A binder for this site on the tetratricopeptide repeat-containing protein from Propionispira had to cover a largely helical surface where methionine, leucine and isoleucine lie among lysine, arginine and aspartate. The chemical problem was to bury the nonpolar groups without leaving charges stranded away from water or a partner. All structures and binding outcomes described here were computed, not measured.

Target sequence: MFFWNNNKKKQEVPVIEKVEVADIEKLKEKIECLETDLTAALGKDRIACLNALGSAYMEIQDTEQAIHYYEISLEEDTVFGKACTDLMSLYNIKRREAAVAKDDEQLQLYLNKIDNLMQTTKTIMRKV

Starting binder: DDVAELDRELDGLWRGILDHLRRLDRRYFENGKPPTKAEIERTDRELREFLELAEIIFRVRRAR

The 64-residue minibinder met the target with two helices and served as the first reference, the running best on which each round was built. Residues numbered 80 and above belong to the target.

Round 1 made L21Y and D25E in helix 1, where L21 lay against target R95 and L111, and D25 formed a salt bridge with R95 and touched L107. Introduced into the binder, the pair severely compromised predicted affinity. No reliable pose emerged, possibly because the larger side chains crowded the area around R95.

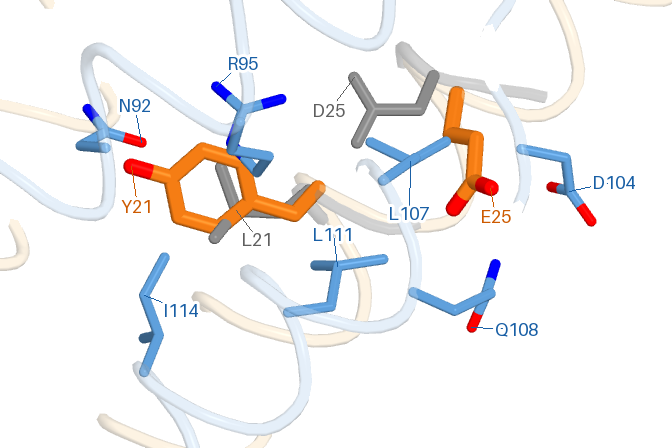
L21Y and D25E are overlaid on the earlier pose near target R95, L107 and L111, with old side chains gray, new ones orange and target residues blue. In every panel, a dashed line is a polar contact in that particular model; the description keeps to bonds found in a majority of the models.

Round 2 changed the same two neighbors of R95 with L21K and D25M. The variant was predicted to bind far worse. It could not be placed with confidence, but removing an acid while adding a positive charge beside an arginine was plausibly unfavorable.

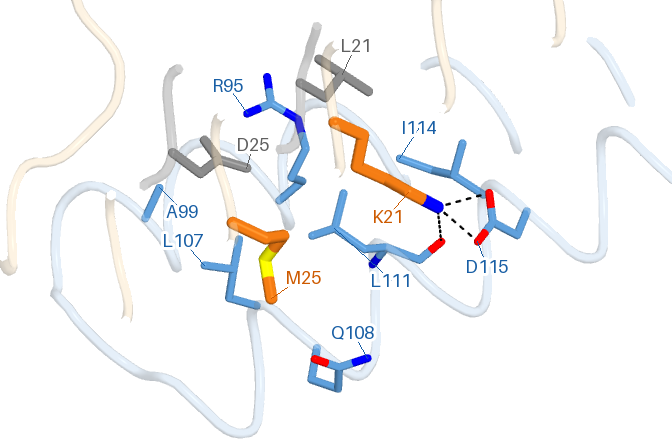
L21K and D25M are shown with target R95, L107 and L111.

Round 3 made F50Y and L51D in helix 2, where F50 touched target M118 and L51 touched M88. The model expected binding to hold. The pose changed, however, with Y50 against I114 and M118 and D51 near the like-charged D115, so the result did not show that aspartate suited the original site.

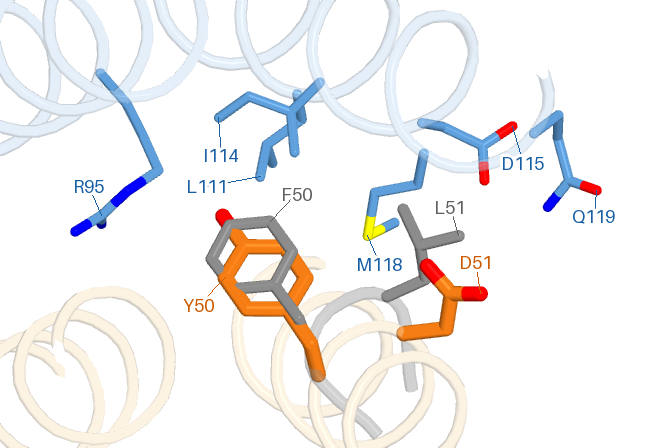
F50Y and L51D are shown near target I114, D115 and M118, with the old binder overlaid on the new pose.

Round 4 combined F29R and L47V. In helix 1, F29 had contacted target A99, K102, D104 and L107, while L47 in helix 2 rested on M88 and N92. Predicted binding was weaker. Lost nonpolar surface may have contributed, but there was no dependable pose to check.

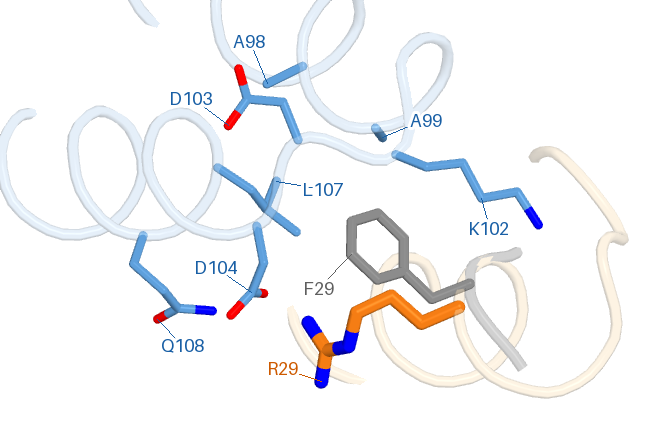
F29R is overlaid on the earlier pose beside target A99, K102, D104 and L107.

Round 5 paired L18K, at a helix 1 contact with target D115, and R62H, at a helix 2 contact with V128. Together they greatly worsened modelled binding. Although lysine might have paired with D115, no convincing pose supported that idea.

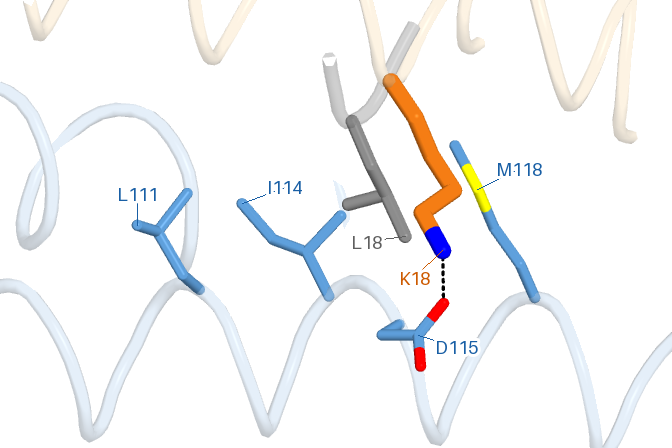
L18K is shown with target L111, I114, D115 and M118.

Round 6 made R61D and R62V at the end of helix 2, where both arginines lay against target V128. The mutations reduced computed affinity. The pose was uncertain, though the shorter side chains may have fallen short of V128.

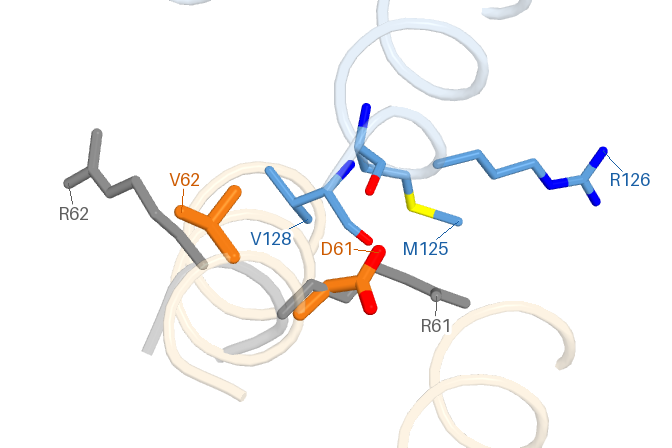
R61D and R62V are overlaid on the earlier pose near target M125, R126 and V128.

Round 7 combined L51D and E55Q, at helix 2 contacts with target M88 and F80, respectively. The binder was predicted to bind worse. No pose was well defined, and the cost of burying a carboxylate against methionine was one possible cause.

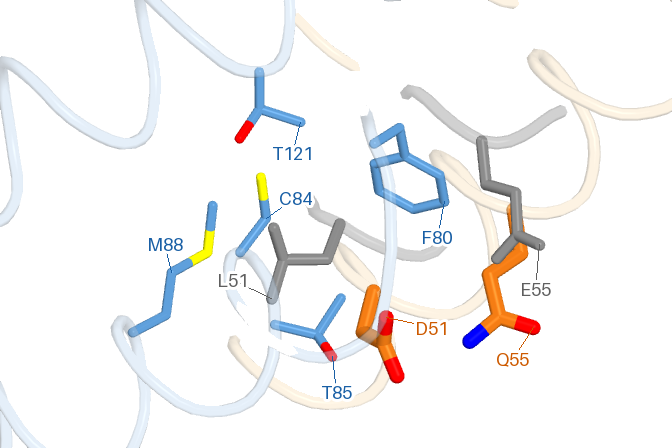
L51D and E55Q are shown with target F80, C84, T85 and M88.

Round 8 introduced Y28E and L51M. In helix 1, Y28 had touched target A99 and V100 and made a backbone hydrogen bond to K102, while L51 reached only M88. The model expected binding to rise sharply, and this variant became the reference. M51 now spanned F80, C84, T85 and M88, and binder F50 gained T121. E28 kept A99 and the hydrogen bond but lost V100, and binder D7, W14 and F29 shed some packing. The longer, flexible methionine probably filled its patch better, although the mutations were not tested separately.

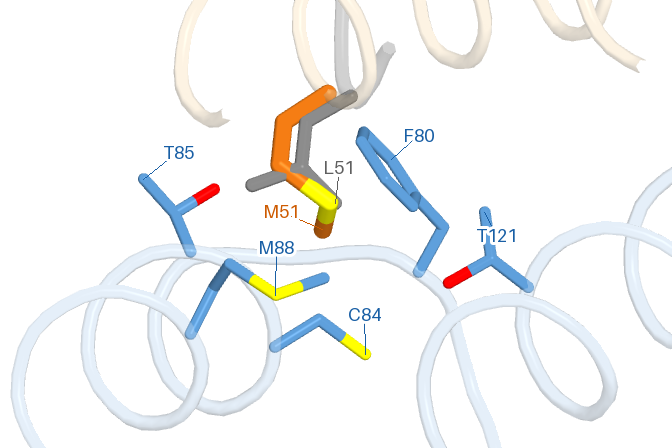
L51M is shown with target F80, C84, T85 and M88.

Round 9 made L10I and F29L in helix 1, where L10 touched target K122 and M125, and F29 touched K102 and D104. Predicted binding was about the same, and the reference was retained. I10 lost K122 while L29 added L107, so the small changes may have balanced.

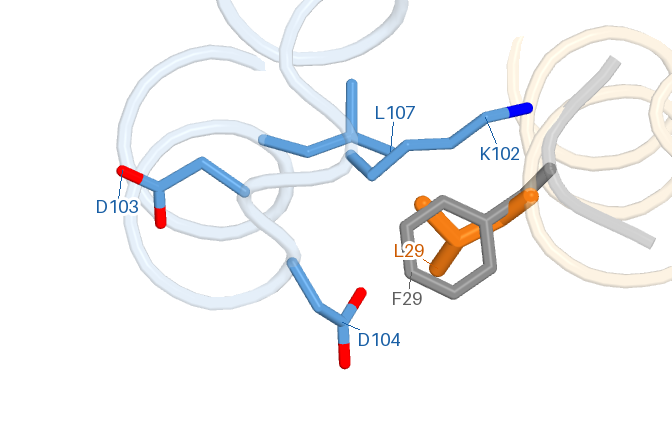
F29L is shown with target K102, D104 and L107.

Round 10 paired W14V with M51L, a reversion at the patch between target F80 and M88. In helix 1, W14 had hydrogen-bonded to D115 and lain against M118, Q119 and K122. The pair greatly worsened computed binding. V14 kept only M118, and L51 only T85 and M88. Binder D7 lost its salt bridge to K122, although D11 gained one to R126. Reduced coverage at both mutated sites likely contributed.

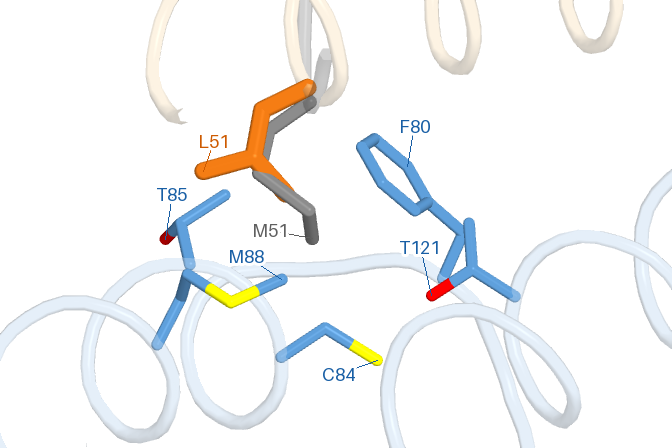
M51L is shown with target F80, C84, T85 and M88.

Round 11 made L18D and L21V, replacing leucines that touched target D115 and the R95 and L111 pair, respectively. Predicted affinity was badly compromised. No trustworthy pose resulted, but repulsion between D18 and D115 and the shorter reach of valine were both plausible causes.

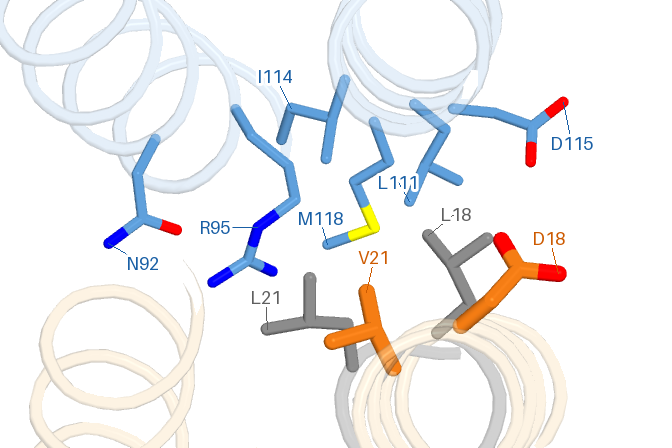
L18D and L21V are shown with target R95, L111 and D115.

Round 12 introduced L47Y and F50Y, where L47 met target M88 and N92, and F50 met M88, M118 and T121. The variant was modelled as binding far worse. Its pose was unresolved. Two tyrosines may have crowded M88, and the earlier tolerance of F50Y had involved a different pose.

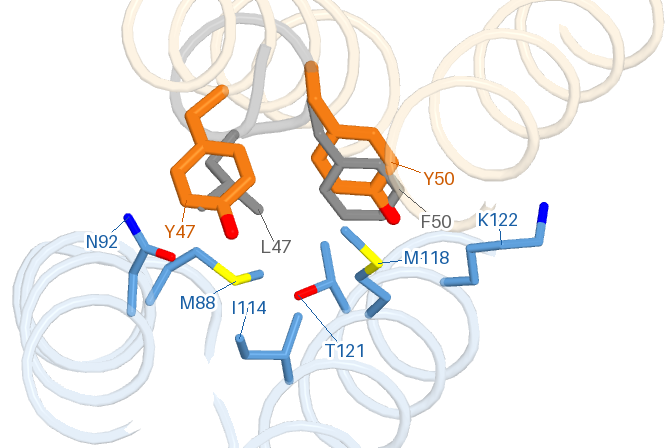
L47Y and F50Y are overlaid on the earlier pose near target M88, N92, M118 and T121.

Round 13 combined L47I, at the contact with target M88 and N92, and R62N, whose arginine by then only grazed V128. The model expected binding to fall steeply. I47 kept both partners and N62 made no lasting contact, differences too modest to explain the loss.

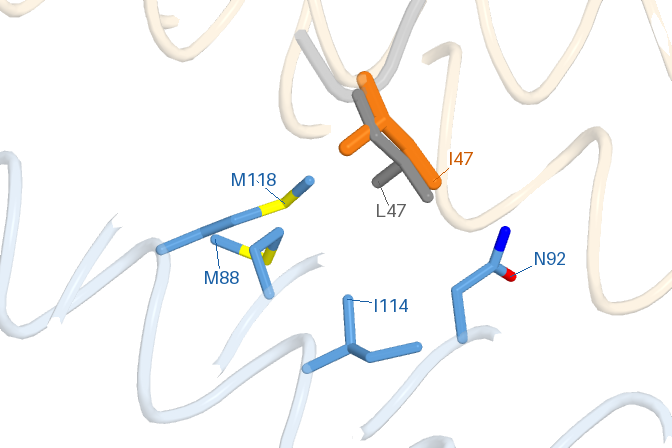
L47I is shown with target M88 and N92.

Round 14 made L18M and I40L. L18 had touched only target D115, and I40 in helix 2 had just brushed R96. Predicted binding was stronger, and both mutations joined the reference. M18 reached L111, I114, D115 and M118, while L40 settled against R96. Nearby, binder W14, L21 and R22 gained packing with D115, I114 and L111, respectively. A closer fit along helix 1 probably helped, though L40 may have shared the credit.

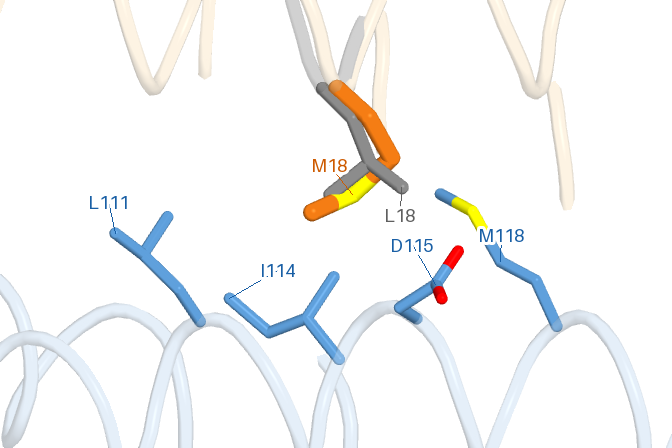
L18M is shown with target L111, I114, D115 and M118.

Round 15 paired E30H, at a helix 1 position without a consistent partner, and E55A, at a contact with target F80. These left predicted binding essentially alone and were not kept. H30 remained unengaged and A55 still touched F80, suggesting that this contact did not need a carboxylate.

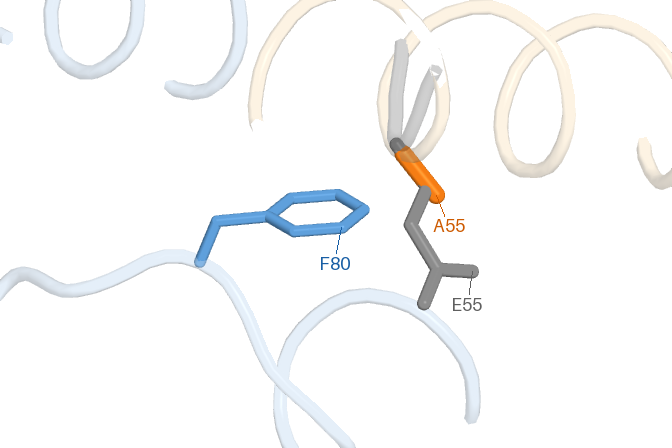
E55A is shown with target F80.

Round 16 made F29Q and L47D, where F29 touched target K102 and D104, and L47 touched M88 and N92. The pair gave a much lower computed affinity. Q29 shifted to A99 and L107, with a backbone hydrogen bond to K102, and D47 kept M88 and hydrogen-bonded to N92. Despite some gains elsewhere, binder M18 lost I114 and M118, and L21 lost L111. The new polar contacts apparently did not repay the lost nonpolar packing.

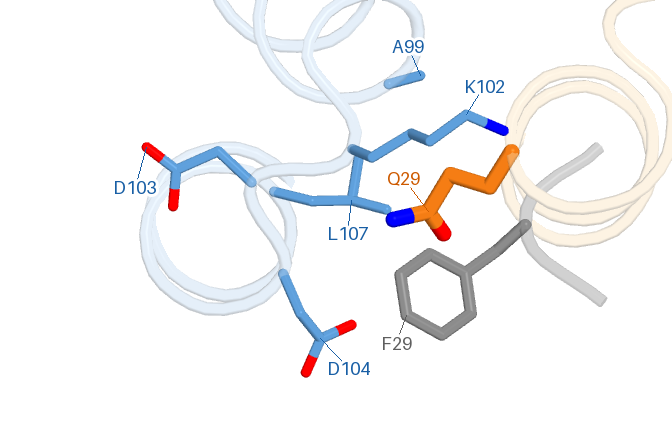
F29Q is shown with target A99, K102, D104 and L107.

Round 17 combined E30H, at the unengaged position, with L47P, at the contact with target M88 and N92. The variant was predicted to bind about as well as the reference, which was retained. P47 kept only M88, and helix 1 lost some packing, but binder T43 gained a backbone hydrogen bond to N92 and M51 reached L117. These gains may have compensated, even though proline usually disturbs a helix.

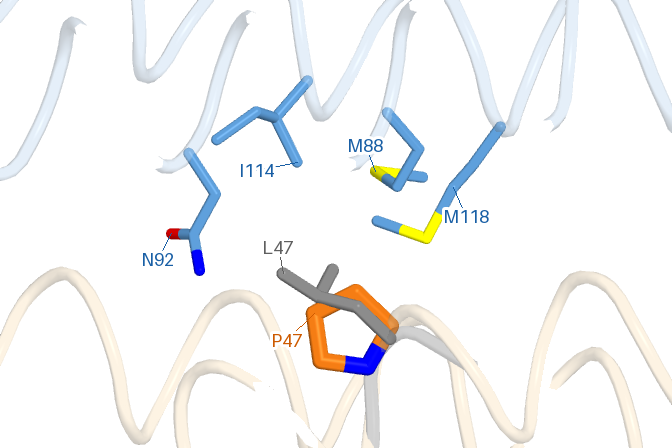
L47P is shown with target M88 and N92.

The best design came from round 14 and carried L18M, Y28E, I40L and L51M. It had a confidently modelled interface and was predicted to bind far better than the start.

Final binder: DDVAELDRELDGLWRGIMDHLRRLDRREFENGKPPTKAELERTDRELREFMELAEIIFRVRRAR

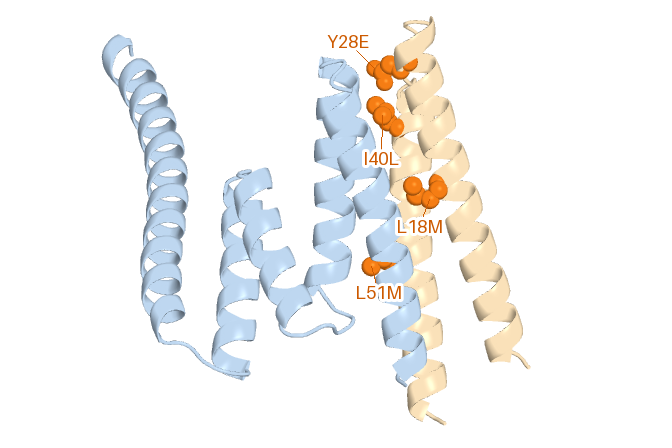
The whole final complex is shown with the target pale blue, the binder pale orange and side chains that differ from the start as orange spheres.

Overall, the predictions favored broad nonpolar coverage bordered by complementary charges. Both improvements included a flexible methionine, at binder position 51 against target F80, C84, T85 and M88, and at position 18 against L111, I114, D115 and M118. Neither was isolated from its companion, E28 or L40, which in the final model formed a salt bridge with R96 and leaned against it, respectively. The favored interface also kept a large, hydrogen-bonding aromatic at 14, leucine at 21, phenylalanines at 50 and 58, and acids at 7, 11 and 25 facing target K122 and R95.

The predictions disfavored pairs of mutations that put a charge at 18, shrank W14, or replaced L21, D25 or R62. Position 29 accepted leucine, whereas variants with arginine or glutamine there fared worse, and position 55 accepted alanine. At 47, leucine remained the safest choice, although the tolerance of proline left no simple rule of size or shape.